Interviewer: What is the target?

Designer: Serine acetyltransferase from Bacteroides caccae, or possibly one domain of it. The site is made almost entirely of loops. All structures and outcomes here are computed, with each effect on binding judged from a model's assessment of the interface rather than measured.

Interviewer: The target sequence is: MPLNTSIGEGLYLGHHGPVVINQGAVIGANCNIAQNVTIGMENRGLRKGCPAIGDKVLIGAGAVVVGKVSIGDDVMIAPNAFVNCNVPSHTVVFGNPCILKHRDHATEGYIK

The starting antibody Fv, numbered sequentially along each chain, is: VH: QVQLLESGAVLARPGTSVKISCKASGFTFNFRNMHWVKQRPGQGLEWIGGNDAQEGKIMYDPKFQGRVTITADTSTSTVFMELSSLRSEDTAVYYCARLSPVSPGYWGQGTLVTVSS VL: DIQMTQSPSSLSASVGDRVTITCKASQDIDNELSWYQQKPEKAPKSLIYYASHLADGVPSRFSGSGSGTDYTLTISSLQPEDFATYYCLQLYSTPLTFGGGTKVEIK

In silico complex, binder last:
């Protein structure tokens, strides 16, 4: 993980395995990031830039979050999801291309 | 609970400076989501400046160019705004706010700055 | 810079009325729009974020809709506590810009 990455308190990395996080990314508090996750930069187009990730975000194994996107609070990103769009708070995200579903308490049971 | 607590009201003379503070509690402080907003008496809301979460740097409305400085102390979870060369039209309430396109906004109680000769 | 044109600037309504307030952006803002309520001498209060998502604790009579450049705040049945000034805010790019506000008054 690059030295300049901004990460809030309470990050949980519960598994061994590579996690790639671009130094320009912002990650909030109480996030849970599984193995083989990529949080990456986009260098071209309307989404040029790095992700900004809120509080209480679960990022499942193998998921990819890329580009200038905002991820809200209380968001569950399913394993192997490809996220290149904004995700409002209280959302479950899955698939490639990703599908967003509203879910109150989306991270309940996964983040304390 | 999320709370933004601003410093108290200020009476200042024209040509001087004022520095006001905004202390965050109840959530993880993230300077990249913090902004300052001005409201003159009887008028609407006007953005002054703040950290652009996507680019990670402080941006200012050109109207305040050269007169406003926004800083933070992460160890105390506090954001500051300093406004210099005060004029009568700077008389207003100044709000700090945590703003995000994907989450609800949170606002301080406002700091009244009165500029009078 | 993105201009936000909010209308109407004021309206008079009765308790129970359906109220609609609109904001038009000078360019596509990709649903990065919030709605706020402000009562006299109080800080703004978040109602809607990301165009259509209801903030916690906000009554379900409030709703937001729209996309692209055109956005709407609706109060389905106006209550006495809803007489206030309403603002939209685009959060798509700096400088962040507010609509001019809509004052909702009792008829």
């Amino acid at each position: 993980m690059p030295l300049n990455t901004s990460i809030g308190e309470g990050l949980y990395l519960g598994h061994h395995g590579p996690v790639v996080i671009n130094q320009g990314a912002v990650i909030g508090a109480n996030c849970n990031i599984a193995q083989n996750v990529t949080i990456g930069m986009e260098n071209r187009g309307l989404r040029k830039g790095c992700p900004a990730i809120g509080d209480k975000v679960l990022i499942g194994a193998g998921a990819v979050v890329v580009g200038k996107v905002s991820i809200g609070d209380d968001v569950m990103i399913a394993p192997n999801a490809f996220v290149n769009c904004n995700v409002p708070s209280h959302t479950v995200v899955f698939g490639n291309p990703c599908i967003l579903k509203h879910r109150d308490h989306a991270t309940e049971g996964y983040i304390k | 609970q999320v709370q933004l607590l601003e410093s108290g009201a200020v009476l200042a003379r024209p040509g001087t400076s004022v520095k006001i503070s905004c202390k965050a509690s109840g959530f993880t402080f993230n300077f990249r989501n913090m902004h300052w907003v001005k409201q003159r008496p009887g008028q609407g809301l006007e953005w002054i400046g703040g950290n652009d979460a996507q680019e990670g740097k402080i941006m200012y409305d050109p109207k305040f160019q050269g007169r406003v400085t926004i800083t933070a102390d992460t160890s105390t979870s506090t954001v500051f705004m300093e406004l210099s060369s005060l004029r009568s039209e700077d008389t207003a309430v100044y709000y700090c706010a945590r703003l995000s396109p994907v989450s609800p906004g949170y606002w301080g109680q406002g700091t009244l700055v009165t500029v009078s000769s | 810079d993105i201009q936000m044109t909010q209308s109407p600037s004021s309206l008079s309504a009765s308790v129970g009325d359906r109220v609609t307030i609109t904001c038009k952006a000078s360019q596509d803002i990709d649903n990065e729009l919030s709605w706020y309520q402000q009562k006299p001498e109080k800080a703004p209060k978040s109602l809607i974020y990301y165009a259509s998502h209801l903030a916690d604790g906000v009554p379900s009579r409030f709703s937001g809709s729209g996309s692209g450049t055109d956005y709407t705040l609706t109060i389905s049945s106006l209550q006495p506590e809803d007489f206030a000034t309403y603002y939209c805010l685009q959060l798509y790019s700096t400088p962040l810009t507010f609509g001019g506000g809509t004052k909702v008054e009792i008829k």

Where does it sit?

Designer: Heavy Val102 in CDR-H3 nestles among target Ser70, Gly72, Val87 and Pro88. The other heavy loops reach target Val26, Ala29 and Lys68, while the light chain meets Arg47 and the stretch from Asn86 to Ser89.

Interviewer: What does heavy Gly56Arg do?

Designer: The modelled interface improves, making this the current lead. Glycine at this CDR-H2 position has no stable contact, whereas arginine lies against target Val26. Its long side chain probably covers nonpolar surface that glycine cannot reach.

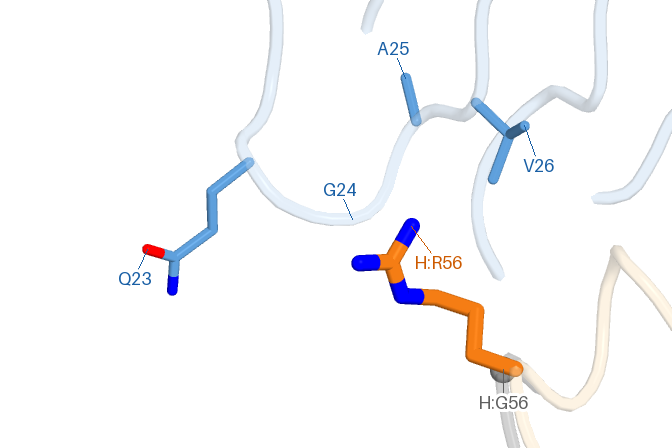
Heavy Gly56Arg beside target Gly24 and Val26, with the old side chain gray, the new one orange and target residues blue. Dashes in these pictures mark polar contacts in a single prediction; only those that persist from model to model count as bonds in the text.

Interviewer: And heavy Pro101Ile, in CDR-H3?

Designer: Predicted binding is weaker, so proline stays. Both residues only graze target Ser70. Light Asp56 no longer sits near the like-charged target Asp104, which should if anything help, so the contacts don't explain the decline.

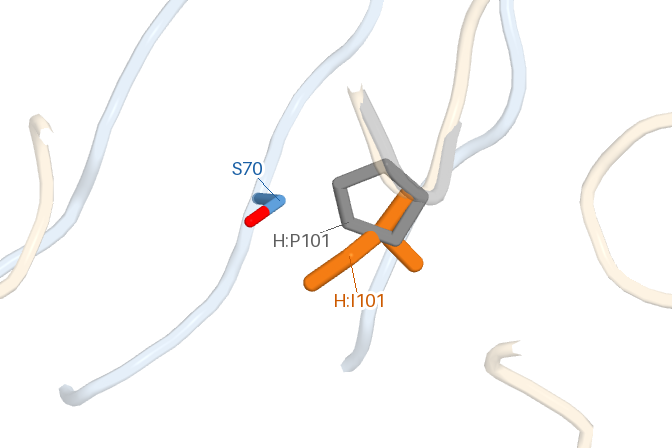
Heavy Pro101Ile near target Ser70.

Interviewer: What about heavy Thr28His, Arg56Phe and Ser103Asn with light Tyr49Ser?

Designer: That variant comes out far behind in the prediction, and its pose shifts. Heavy His28 touches more of the target, and Phe56 rests on target Gly24 instead of Val26. Heavy Asn103 bonds to the backbone of target Asp73, replacing serine's hydrogen bonds to Asp73 and Ser89. Light Ser49, in the framework, loses tyrosine's hold on Ser89. Loosening around that target residue may matter, but no mutation is isolated.

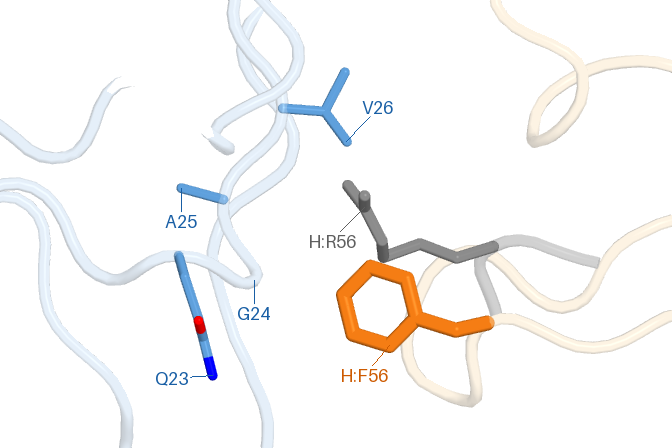
Heavy Arg56Phe with target Gly24 and Val26.

Interviewer: Suppose heavy Phe27Ser joins light Asp30Pro, Tyr50Asp and Asp56Pro.

Designer: Predicted binding is much weaker, and no reliable pose emerges. In the current lead, light Asp30 in CDR-L1 forms a salt bridge with target Arg47, and light Tyr50 in CDR-L2 covers Asn86 and Pro88. Removing both the charge and the ring could be costly, though the new contacts are unknown.

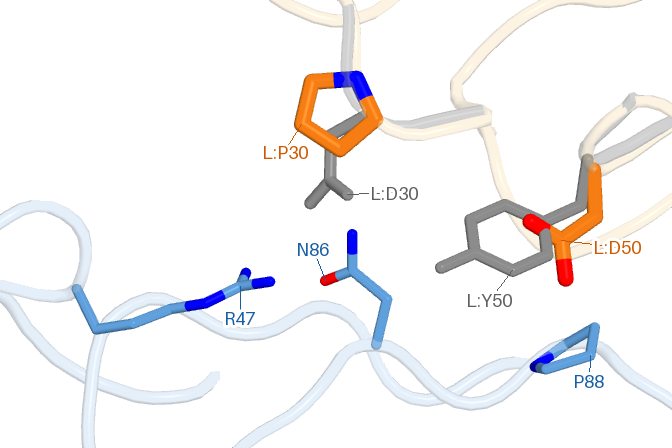
Light Tyr50Asp and Asp30Pro, overlaid on the earlier pose, with target Arg47, Asn86 and Pro88.

Interviewer: How does heavy Pro101Asn fare?

Designer: It comes out ahead in the prediction and becomes the current lead. Asparagine hydrogen-bonds to target Ser70, and light Tyr49 gains packing against target Pro88. Since proline and isoleucine only brush that serine, its hydroxyl appears to favor a polar partner.

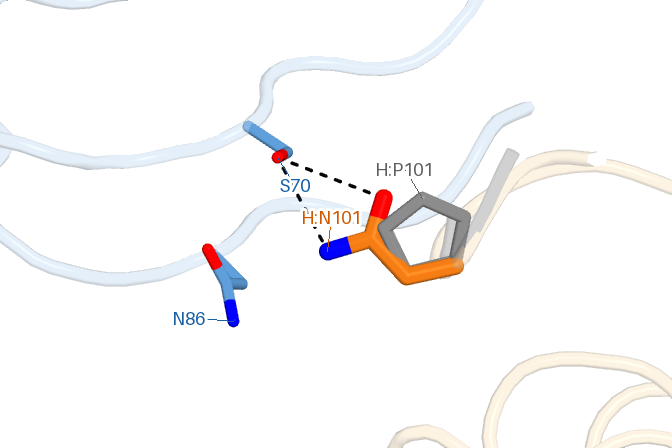
Heavy Pro101Asn with target Ser70 and Asn86.

Interviewer: Take heavy Phe27Tyr and Ala53Ile with light Asp30Ile and Tyr49Gln.

Designer: The modelled interface deteriorates, and the current lead stands. The heavy mutations add no contact. Light Ile30 cannot form a salt bridge with target Arg47, although light Glu32 takes over, and light Gln49 leaves target Pro88 and Ser89. Heavy Arg98 also loses its bridge to target Asp55, so several losses may contribute.

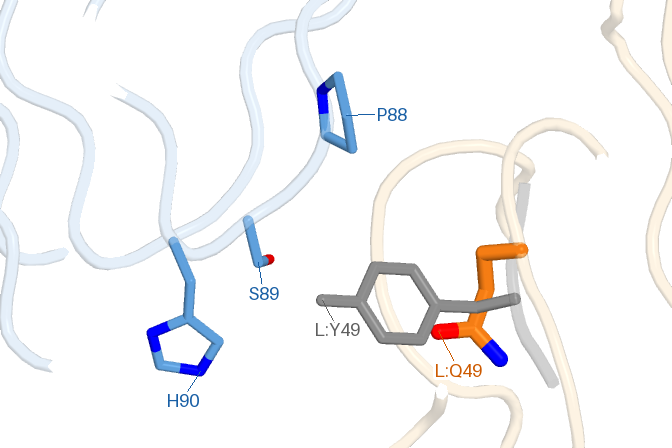
Light Tyr49Gln beside target Pro88, Ser89 and His90.

Interviewer: And heavy Phe27Gln, Thr28Leu, Asn30Thr and Arg98His?

Designer: This falls far behind in the prediction, with no trustworthy placement of the antibody. In the current lead, heavy Asn30 in CDR-H1 hydrogen-bonds to target Asp55, and heavy Arg98 in CDR-H3 bridges Asp55 and Asp73. Histidine, shorter and mostly neutral, may suit that acidic pair poorly.

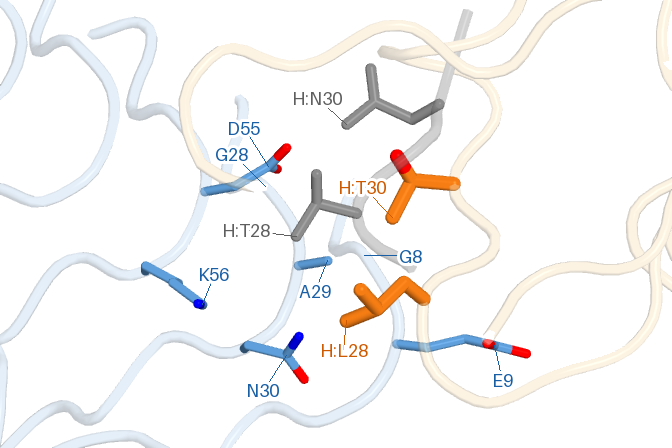
Heavy Asn30Thr and Thr28Leu near target Ala29, Asn30 and Asp55.

Interviewer: What if heavy Arg98His comes with heavy Asn30Phe and light Asp30Asn and Tyr49Phe?

Designer: Predicted binding weakens, so none is kept. Heavy Phe30 and His98 make no lasting contact, and light Asn30 gives up the bridge to target Arg47. Light Phe49 still touches target Ser89 but loses Pro88 and, lacking a hydroxyl, the hydrogen bond to Ser89's backbone. A new bond from heavy Arg56 to the backbone of target Asn4 apparently cannot compensate.

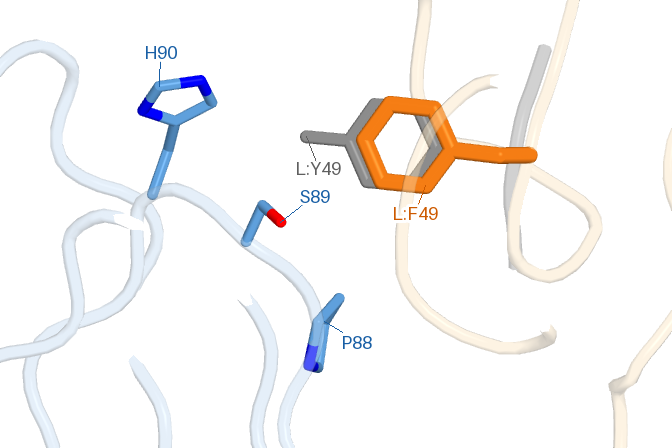
Light Tyr49Phe with target Pro88, Ser89 and His90.

Interviewer: What does heavy Thr28Ser do alone?

Designer: The prediction is essentially unchanged, and threonine stays. Serine settles against target Ala29, which threonine only skims, and its backbone hydrogen-bonds to target Asp55. This closer CDR-H1 fit brings no clear benefit by itself.

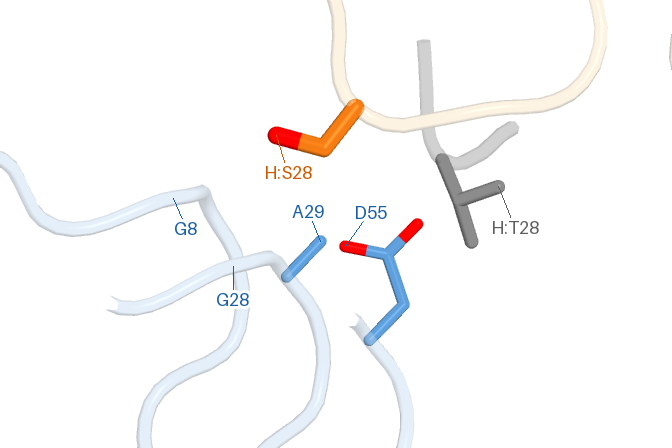
Heavy Thr28Ser with target Ala29 and Asp55, the old binder overlaid on the new pose.

Interviewer: And heavy Thr28Ser together with heavy Arg32Phe, Gln54His and Arg56Lys?

Designer: The modelled interface deteriorates sharply, and the variant is dropped. The antibody docks differently, with heavy Ser28 and Phe32 now on target Pro88. Heavy His54 engages target Lys68, Val69 and Ser70, but Lys56 finds no steady partner. Both replaced arginines lie on target Val26 in the current lead, so they may help set its orientation.

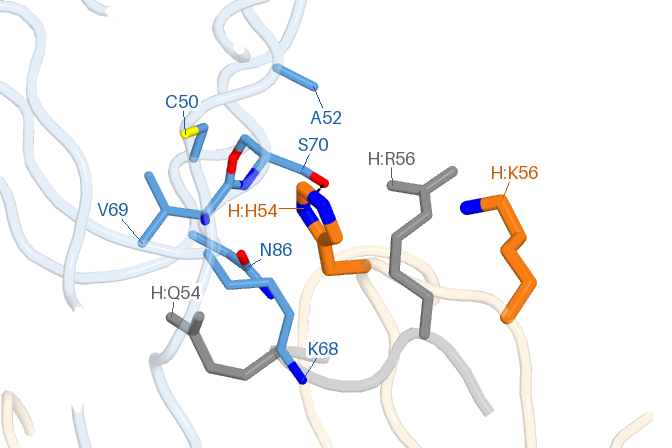
Heavy Gln54His and Arg56Lys with target Lys68, Val69 and Ser70, the old binder overlaid on the new pose.

Interviewer: Consider heavy Gln54Leu, Arg98His and Val102Ala with light Glu32Asp.

Designer: Binding is predicted to be far weaker, and the pose is too uncertain to read. Leucine cannot make heavy Gln54's hydrogen bonds to target Val69 and Ser70. The other mutations shorten side chains that reach the target's aspartates, the hollow beside Val87, and Asn86. Any of these could contribute.

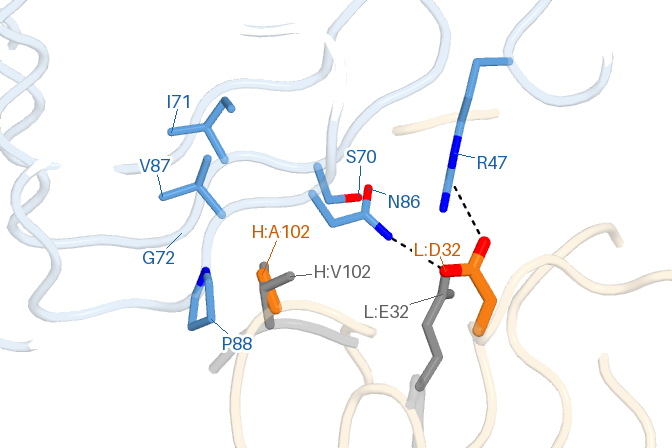
Heavy Val102Ala and light Glu32Asp with target Ser70, Gly72, Asn86, Val87 and Pro88.

Interviewer: How about heavy Thr28Val and Arg98Lys with light Tyr49Ser and Tyr50Phe?

Designer: It trails the current lead by a wide margin in the prediction. Heavy Val28 packs against target Glu9 and Ala29, and light Phe50 preserves the contacts with Asn86 and Pro88. However, light Ser49 again loses touch, and heavy Lys98 bridges neither aspartate. Positive charge alone seems insufficient there, perhaps because arginine's broad, flat tip offers more hydrogen-bond donors.

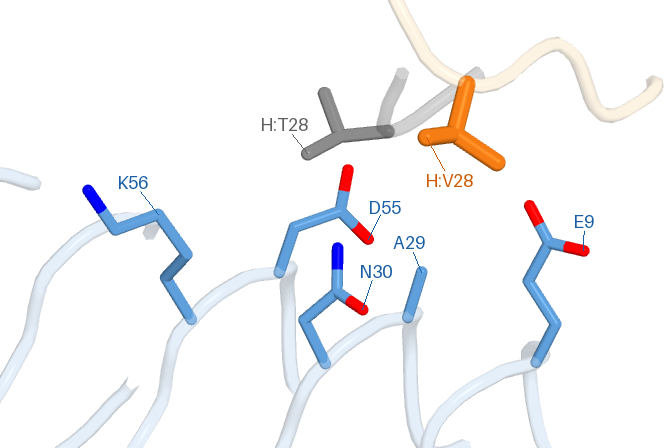
Heavy Thr28Val near target Glu9, Ala29 and Asp55.

Interviewer: What happens with heavy Thr28Ser, Asn30Gln and Gln54His plus light Ala51Gly?

Designer: Predicted binding is stronger, and all four enter the current lead. Heavy Ser28 fits against target Gly28 and Ala29 and bonds to Asp55. The longer heavy Gln30 trades Asp55 for hydrogen bonds to target Ser6 and the Ile27 backbone. Heavy His54, in CDR-H2, exchanges glutamine's hydrogen bonds for ring packing on target Pro51, Ala52, Lys68 and Val69. Light Gly51 makes no contact. These gains seem to outweigh heavy Arg56 leaving target Val26 and heavy Arg98 leaving Asp55, but no single mutation can take the credit.

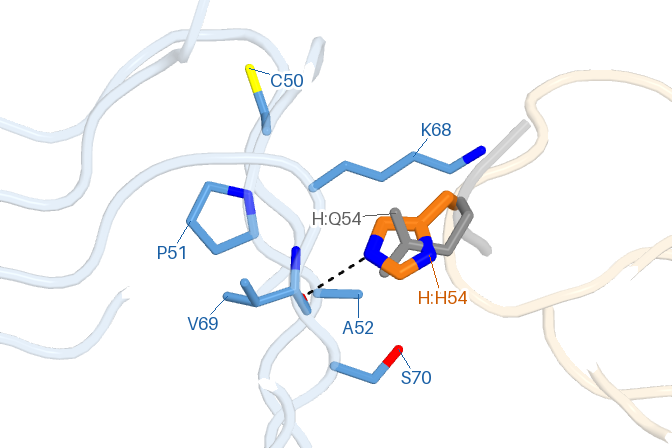
Heavy Gln54His among target Pro51, Ala52, Lys68 and Val69.

Interviewer: And light His53Arg?

Designer: The modelled interface deteriorates badly, so histidine stays. Its CDR-L2 ring rests on target Pro88, whereas arginine finds no stable contact. The pose shifts, and even heavy Ser28 loses its contacts. A compact ring against that proline may help seat the whole antibody.

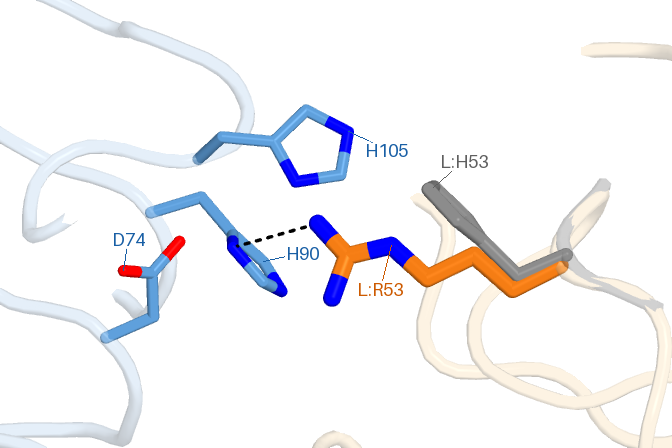
Light His53Arg with target Asp74, His90 and His105, the old binder overlaid on the new pose.

Interviewer: What about heavy Arg56Lys and Val102Ala with light Tyr49Asn and Tyr50Ser?

Designer: These come out far behind in the prediction and are discarded. Heavy Lys56 touches target Gly24 without arginine's hydrogen bond. Heavy Ala102 keeps its backbone bonds to target Ser89 but loses packing on Gly72, Val87 and Pro88. Light Asn49 disengages, and light Ser50 scarcely reaches Pro88. Uncovering that proline from several sides probably outweighs light Asp30's added contacts with target Leu46 and Arg47.

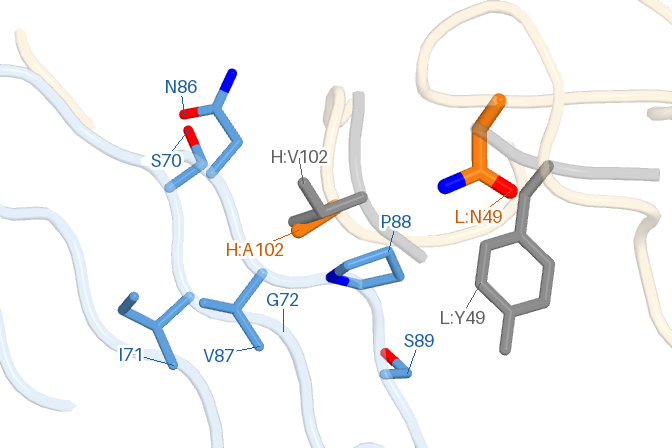
Heavy Val102Ala and light Tyr49Asn around target Gly72, Val87, Pro88 and Ser89.

Interviewer: And light Glu32Leu?

Designer: Predicted binding is weaker, so glutamate remains. From CDR-L1 it hydrogen-bonds to target Asn86, which leucine merely brushes. That exposed amide probably prefers a polar partner. Heavy Ser28 also slips off target Gly28.

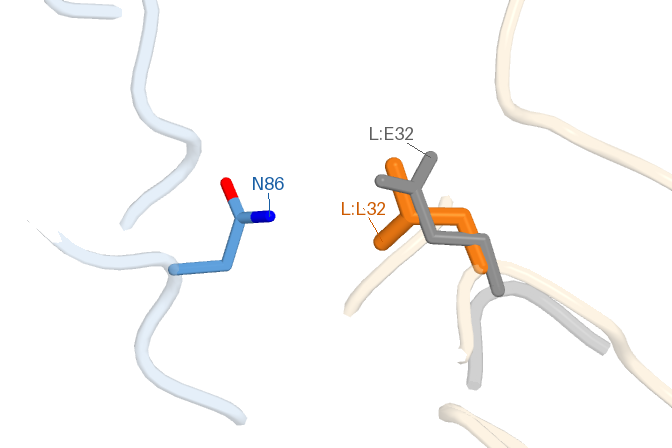
Light Glu32Leu beside target Asn86.

Interviewer: Which design is best overall?

Designer: The one carrying heavy Thr28Ser, Asn30Gln, Gln54His, Gly56Arg and Pro101Asn with light Ala51Gly. It is far ahead of the start in the prediction, with a confidently modelled interface.

Its sequence is: VH: QVQLLESGAVLARPGTSVKISCKASGFSFQFRNMHWVKQRPGQGLEWIGGNDAHERKIMYDPKFQGRVTITADTSTSTVFMELSSLRSEDTAVYYCARLSNVSPGYWGQGTLVTVSS VL: DIQMTQSPSSLSASVGDRVTITCKASQDIDNELSWYQQKPEKAPKSLIYYGSHLADGVPSRFSGSGSGTDYTLTISSLQPEDFATYYCLQLYSTPLTFGGGTKVEIK

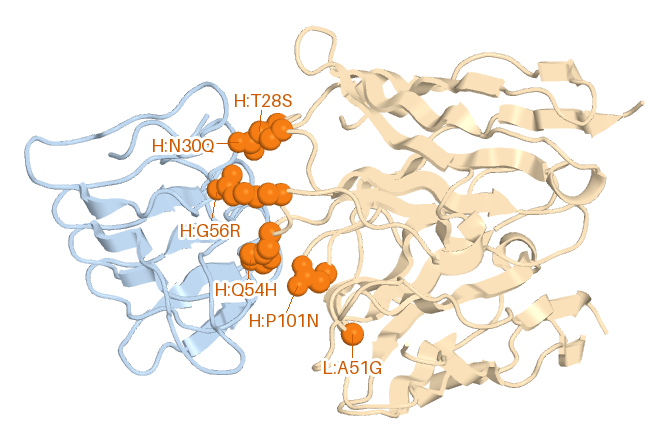
The final complex, with the target pale blue, the binder pale orange and side chains differing from the start as orange spheres.

Interviewer: So what does this target want?

Designer: The predictions favor enclosing target Pro88 with heavy Val102 and the rings of light Tyr49, Tyr50 and His53. Around that core they favor hydrogen-bonding partners: heavy Asn101 for target Ser70, heavy Ser103 for Ser89, and light Glu32 for Asn86. Heavy Arg56 supplies reach toward target Gly24, and heavy Arg32 covers Val26.

Grouped mutations give less certain support to heavy Arg98 facing target Asp73, light Asp30 facing Arg47, and the combination of small heavy Ser28, polar Gln30 and aromatic His54. The predictions argue against shrinking the side chains around target Pro88, putting arginine at light 53, or offering hydrophobic side chains to target Ser70 and Asn86 from heavy 101 and light 32.